# Minibinder design against a MarR-type HTH protein

The binder covers the end of one target helix, the loop and strand that follow it, and the start of a neighbouring helix. This surface mixes exposed hydrophobic side chains with charged and polar groups. The target is an HTH marR-type domain-containing protein from Betaproteobacteria, and the binder has 85 residues in three helices. All structures and binding outcomes here are computed predictions, with no assay behind them.

Target sequence: MPRAPQPAADQLLQQFRIILNAVKTHFQQVERRCGIGGVQVWALALIQDRPGLGVGQLAAELNVRQPTASSVVRSLTLQGLIEARREGADRRSVQLYITPQGSLLLQRAPGPSAGLLPEALGALDTGTRRQLETLLGLVIDKLGADRAAATRPLSRL

Starting binder: MRRATEEELEEYARAYERFMSRAAEVAAGELSDEEFEEVARAVRRFAEASYRFLSAAERGSFSEEVFRDLLSSYEEVISLYDEVQ

In silico complex, binder last:
């Protein structure tokens, strides 16, 4: 009656499934509670934390290209959640500010300023985060994953 | 000064849901810079009126003027959304 040991990869697959399901559940909750997509909630939270943030800075913080950040800004503006001002010497520069309505929306969102996965990763010590980055890089290399996926919002999965 | 009625609160909830839905549709479309600025100004007025409505309702300091301003700003923004579609 030989009993084959469970392959080591089965444990890792379960761990990835737990993480992916938790992230999926979090984005579903954000969309249900806020009525806007997860990337829009992230942008809104960044603008609340840094009043006067520019569109280029927003793109960098969201890890998206600037046309994508501009589209998010446009949507948040049309929804009354932020306003854009052109102040100072360079009138081409846009400064972004949250509105009171945007602040109220963020109070309804689960984890609006940090999100589930960034908070969990941030709670790890620095050494553990570096090791995890290295190990995940090896997995990504084995997958042959599309590098453009790094800029795709998790809410679009 | 009075409290908002249940009917007034329900009317706000319906208007806000429609506003958010229409805003998402308009954001997906093409607007000229002039159209965008006009809509953005109306959206700001509606957002401010919504905030005053909710604040007054929470504090029990509600008035007919607050509700009228809400409805007027709502109709303005919806009318502009219909024009740009």
């Amino acid at each position: 009656m030989p009993r084959a040991p469970q392959p080591a990869a089965d444990q890792l697959l379960q761990q990835f499934r737990i993480i992916l399901n938790a992230v999926k559940t979090h984005f579903q909750q954000v969309e249900r509670r806020c009525g806007i997509g997860g990337v829009q909630v992230w942008a809104l939270a960044l603008i609340q934390d840094r009043p006067g943030l520019g569109v280029g800075q927003l793109a960098a913080e969201l890890n998206v290209r600037q046309p994508t950040a501009s589209s998010v800004v446009r949507s948040l503006t049309l929804q009354g959640l932020i306003e854009a001002r052109r102040e100072g010497a360079d009138r081409r520069s846009v400064q972004l500010y949250i509105t009171p309505q945007g602040s109220l929306l963020l109070q309804r969102a689960p984890g609006p300023s940090a999100g589930l996965l960034p908070e969990a990763l941030g709670a790890l010590d620095t050494g553990t985060r570096r090791q995890l980055e290295t190990l995940l890089g090896l997995v990504i290399d084995k997958l042959g994953a599309d590098r453009a996926a790094a800029t795709r919002p998790l809410s679009r999965l | 000064m009075r409290r908002a009625t249940e009917e007034e609160l329900e009317e706000y909830a319906r208007a806000y849901e429609r506003f958010m839905s229409r805003a998402a549709e308009v954001a997906a479309g093409e607007l000229s810079d002039e159209e965008f600025e006009e809509v953005a100004r109306a959206v700001r007025r509606f957002a401010e009126a919504s905030y005053r409505f909710l604040s007054a309702a929470e504090r029990g300091s509600f008035s007919e003027e607050v509700f009228r301003d809400l409805l007027s700003s709502y109709e303005e923004v919806i009318s502009l959304y219909d024009e740009v579609q």

Edits are always to the binder. Each mutant is built on and compared with the current lead, initially the starting binder.

Mutant 1. What R44K/Y81H does to predicted binding is weaken it greatly. In the lead, R44 on helix 2 forms a salt bridge with target E83, and Y81 on helix 3 hydrogen-bonds to the backbone of target L78. The mutant has no reliable placement on the target. Both new side chains are shorter and may not reach these partners, though either edit could be responsible.

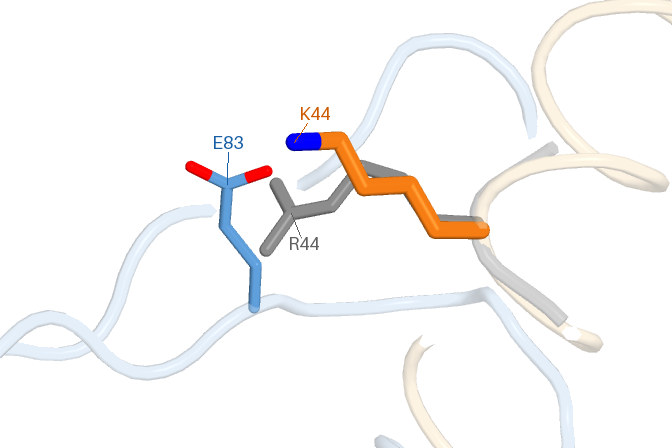
R44K near target E83, overlaid on the earlier pose, with the old side chain gray, the new one orange and target residues blue. In every panel, a dashed line is a polar contact in that particular model; the text goes by what most predictions agree on, which may be fewer bonds.

Mutant 2. Basically, Y12F/L31P/A40R pushes predicted binding downward. L31, in the loop after helix 1, rests against target R74 and L78, while Y12 and A40 only graze target Q101 and T77. Proline could distort the loop and arginine could crowd T77, but the mutant's pose is too uncertain to tell.

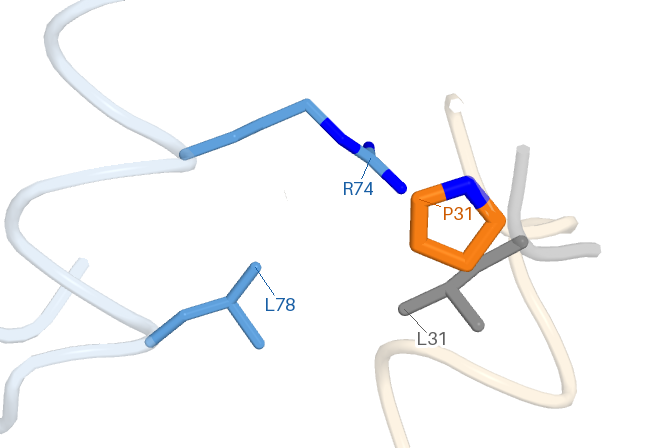
L31P with target R74 and L78.

Mutant 3. The A24I/L31Y mutant should bind less avidly than the current lead. A24 on helix 1 sits at the edge of target Q79, and L31 lies against target R74 and L78. Both edits add bulk beside the same target helix, where room may be short. No dependable pose emerges.

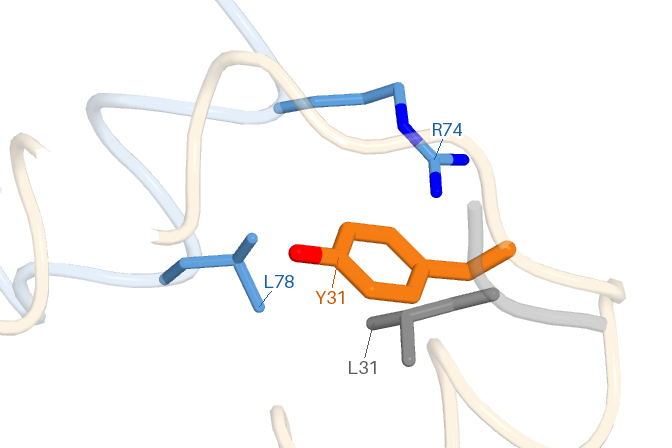
L31Y with target R74 and L78.

Mutant 4. With A27F/A40H/R44Y, the predicted association deteriorates sharply. Rings replace the alanines facing target S75 and T77, and tyrosine removes the charge that pairs with target E83. Crowding and the lost salt bridge are both plausible causes, but the new contacts cannot be placed.

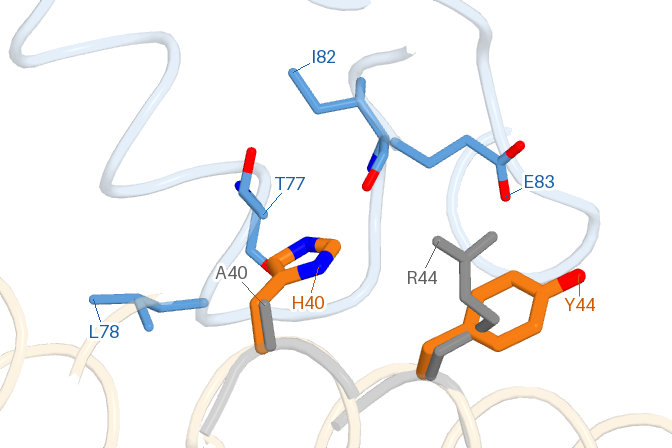
R44Y and A40H, overlaid on the earlier pose, with target T77, L78, I82 and E83.

Mutant 5. With F19Y/F36M, the binder may well bind less avidly, according to the model. F19 on helix 1 leans on target Q79, and F36 on helix 2 spans target R74, T77 and L78. A flexible methionine may cover that patch less well than a flat ring, although the added hydroxyl at 19 could also matter. The pose is unresolved.

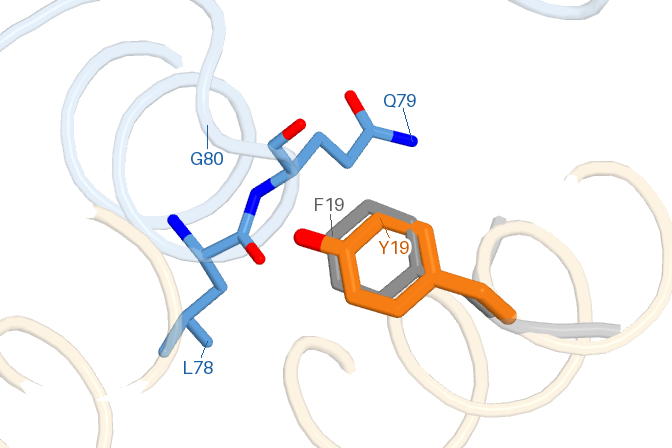
F19Y, overlaid on the earlier pose, with target L78, Q79 and G80.

Mutant 6. Given A47N/Y81F, the variant is expected to surpass the current lead in binding by a wide margin. A47 on helix 2 scarcely reaches target G80 and Q101, whereas N47 sits against G80 and hydrogen-bonds to its backbone. F81 gives up the hydrogen bond to target L78, and binder D33 gains a salt bridge with target R74. An amide suits exposed loop backbone and may contribute, but the edits are not separated. Both are carried forward.

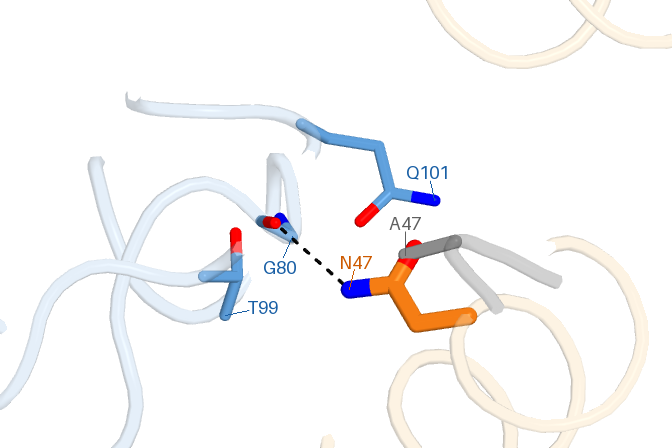
A47N with target G80, T99 and Q101.

Mutant 7. What M20Q/E48R does to predicted binding is strengthen it. M20 on helix 1 now only brushes target Q79, L81 and L105, and Q20 holds no steady contact. Neither does position 48, before or after. Binder A27 gains packing on target L78, while Y51 loses it on target P100. These contacts do not explain the gain. Both edits join the lead.

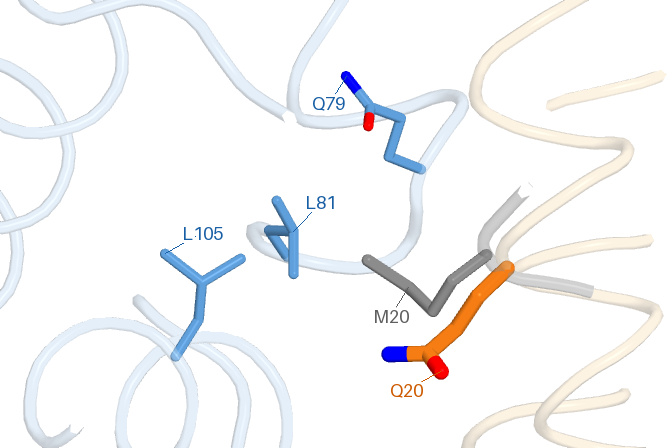
M20Q with target Q79, L81 and L105.

Mutant 8. Basically, F19S/F36W pushes predicted binding steeply downward. Serine removes the ring beside target Q79, and tryptophan may be too large for the patch formed by target R74, T77 and L78. With no trustworthy pose, neither idea can be checked.

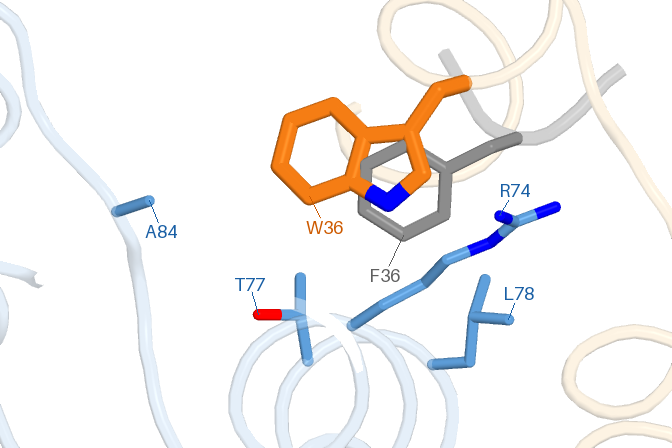
F36W with target R74, T77, L78 and A84.

Mutant 9. The L31M/F36L/S50T mutant should bind far less avidly than the current lead. In the lead, L31 contacts target L78 and makes a backbone hydrogen bond to target R74, while S50 grazes target Q101. The edits look conservative, yet the mutant finds no clear pose. Leucine lacks the broad face of F36, which may be part of the cost.

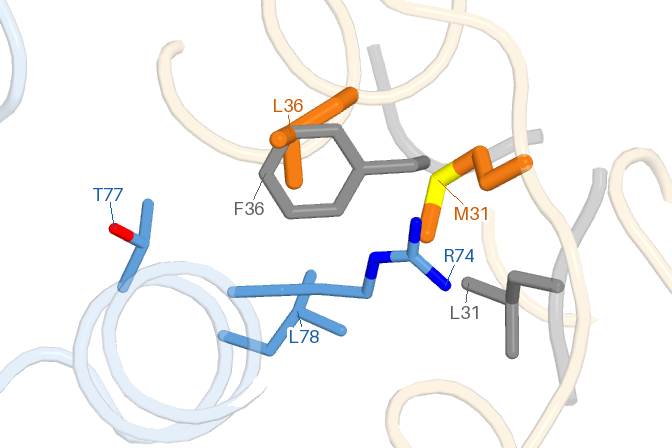
F36L and L31M with target R74, T77 and L78.

Mutant 10. With A23Y/F36I/F81W, the modelled association deteriorates badly. Larger rings replace A23, which lies against target Q79, and F81, which skims target L78. Position 36 again loses its ring. Any of these could spoil the fit around the target helix, and the pose remains uncertain.

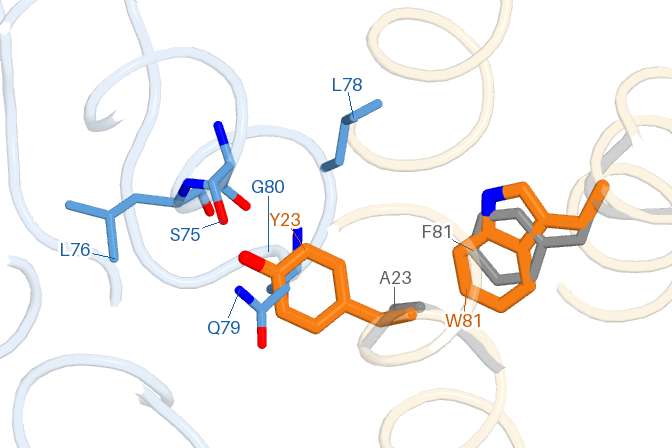
A23Y and F81W, overlaid on the earlier pose, with target S75, L76, L78, Q79 and G80.

Mutant 11. With A27H/S32W/S50L, the binder is predicted to bind much less avidly. A27 nestles against target S75, L78 and Q79, while S32 and S50 lightly touch target R74 and Q101. All three side chains grow, and no convincing pose results. Together with mutant 4, this hints that position 27 has little room for a ring.

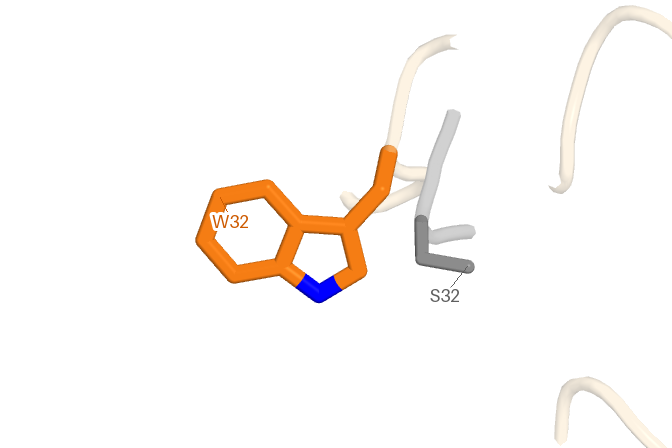
S32W, with no target residue close enough to be drawn.

Mutant 12. Given E35R/F81L, the variant is expected to roughly equal the current lead in binding. Position 35 on helix 2 has no lasting target contact with either charge, and L81 loses the faint contact of F81 with target L78. That contact appears dispensable. The lead is unchanged.

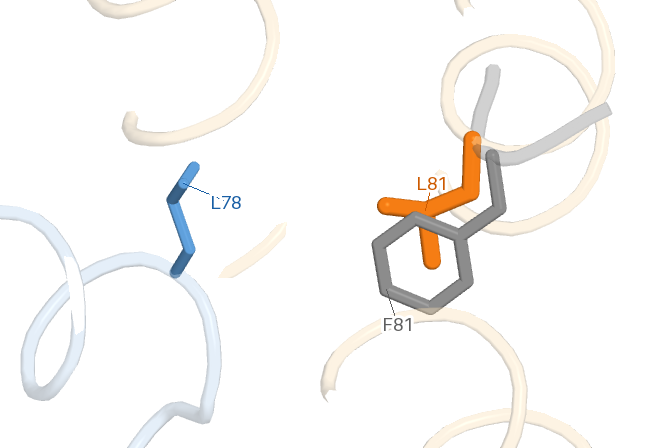
F81L with target L78.

Mutant 13. What F19V/F36Y does to predicted binding is weaken it severely. V19 loses the contact with target Q79, while Y36 still covers target R74, T77 and L78. The smaller residue at 19 or the cost of burying a hydroxyl at 36 could be responsible. Every edit at 36 comes with others, so the case for phenylalanine is consistent but indirect.

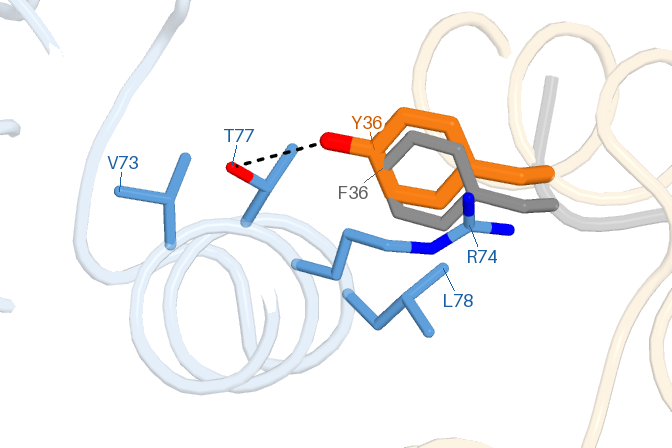
F36Y with target V73, R74, T77 and L78.

Mutant 14. Basically, V39A/S63T leaves predicted binding about where it is. A39 on helix 2 keeps only a trace of valine's packing on target L78, and loop position 63 makes no steady contact. Binder V43 and Y51 gain contacts with target L78 and P100, while A27 and L31 lose theirs with Q79 and L78. The shifts may cancel out. Neither edit is kept.

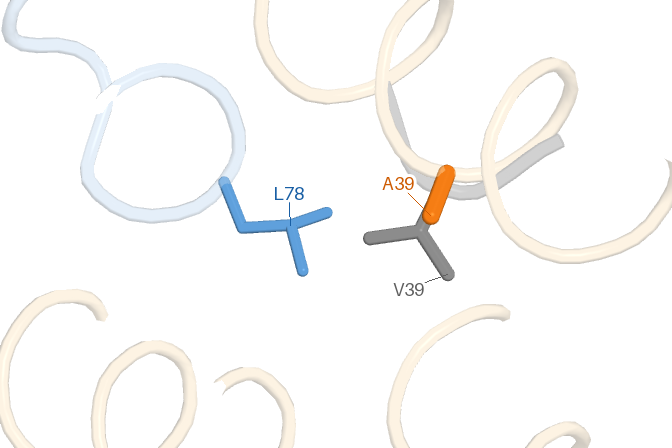
V39A with target L78.

Mutant 15. The Y16L/N47K mutant should bind much less avidly than the current lead. Y16 on helix 1 rests on target Q101, a contact L16 does not keep. K47 lies against target G80 and Q101 but lacks asparagine's hydrogen bond to the G80 backbone. Both losses probably weaken the hold on this side of the site.

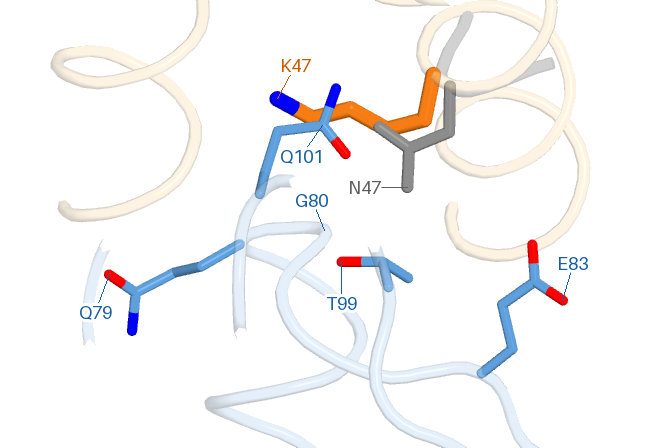
N47K with target Q79, G80, E83, T99 and Q101.

Mutant 16. With A40Q/R44Y, the predicted association deteriorates markedly. Q40 packs against target T77, which alanine only grazes. Y44 keeps arginine's packing on target E83 and adds a hydrogen bond. The extra contacts do not explain the drop, though losing a positive charge near E83 or crowding at 40 might.

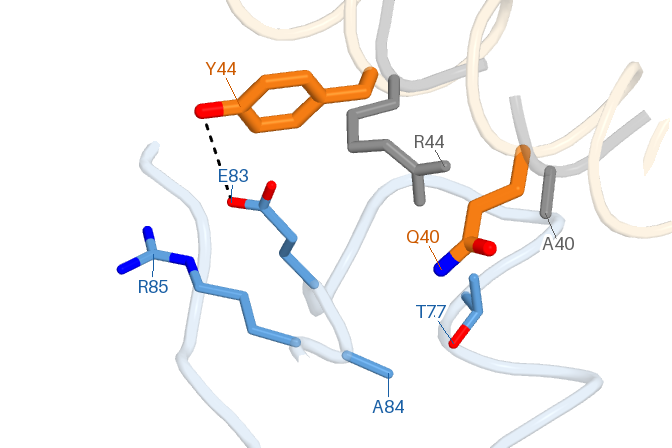
R44Y and A40Q with target T77, E83, A84 and R85.

Mutant 17. With F19I/A23G/F46W, the binder is modelled to bind more avidly. I19 and G23 trade packing on target Q79 for light contact with L78 and Q79, and W46 on helix 2 just reaches target Q101. Binder Q20 and A24 now pack on Q79, and Q20 hydrogen-bonds to the backbone of target C34. Binder A27 loses its Q79 contact, and L31 its hold on R74 and L78. Helix 1 may be settling differently, but no single edit can be credited. All three are carried forward.

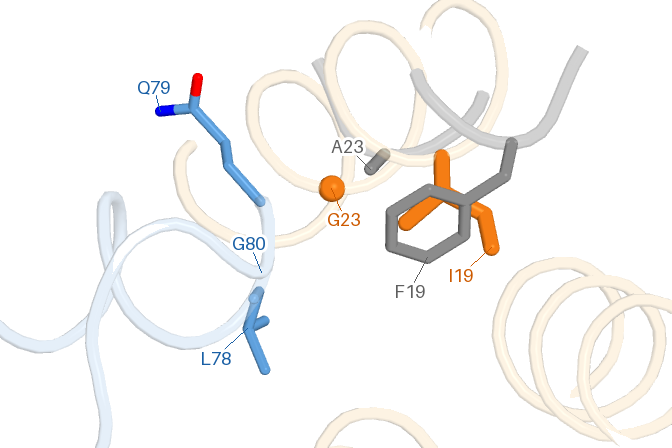
F19I and A23G with target L78, Q79 and G80.

Mutant 18. Given S72A/E76D, the variant is expected to about match the current lead in binding. Both positions lie on helix 3 and make no steady target contact before or after, which fits the neutral result. The edits are not kept.

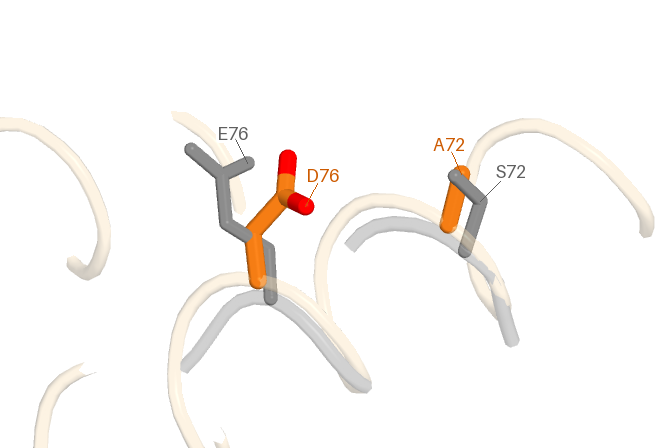
S72A and E76D, with no target residue close enough to be drawn.

The best design overall is mutant 17, which carries F19I/M20Q/A23G/F46W/A47N/E48R/Y81F. It is predicted to bind far better than the starting binder, with a confidently modelled interface.

Final binder: MRRATEEELEEYARAYERIQSRGAEVAAGELSDEEFEEVARAVRRWNRASYRFLSAAERGSFSEEVFRDLLSSYEEVISLFDEVQ

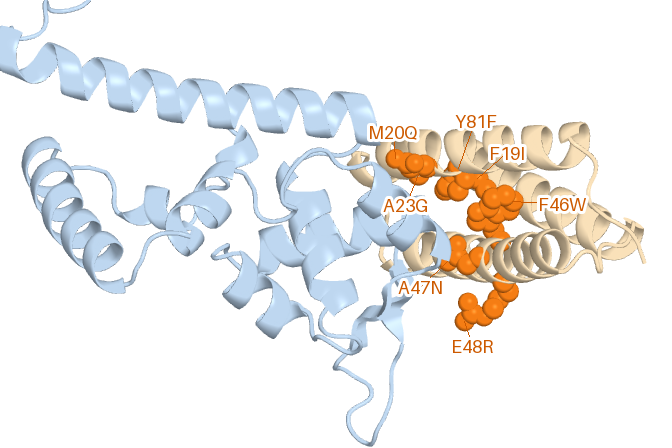
The final complex, with the target pale blue, the binder pale orange and side chains that differ from the start as orange spheres.

The predictions favor hydrophobic cover for target L78, supplied by binder V26, F36 and V39, with F36 also spanning target R74 and T77. Small residues at binder 24 and 27 fit against target Q79 and S75. Around this centre, they favor matched charges and polar groups: binder D33 pairs with target R74, R44 lies against E83, and Q20 bonds to the C34 backbone. In the final design, binder N47 hydrogen-bonds to target E83 and Q101, and S50 to Q101, while Y16 and Y51 rest on target Q101 and P100.

The predictions disfavor replacing binder F36, R44 or L31, putting lysine at 47, and adding bulk at 23, 27, 40 or 50. These cautions are inferences, since every mutant combines several edits.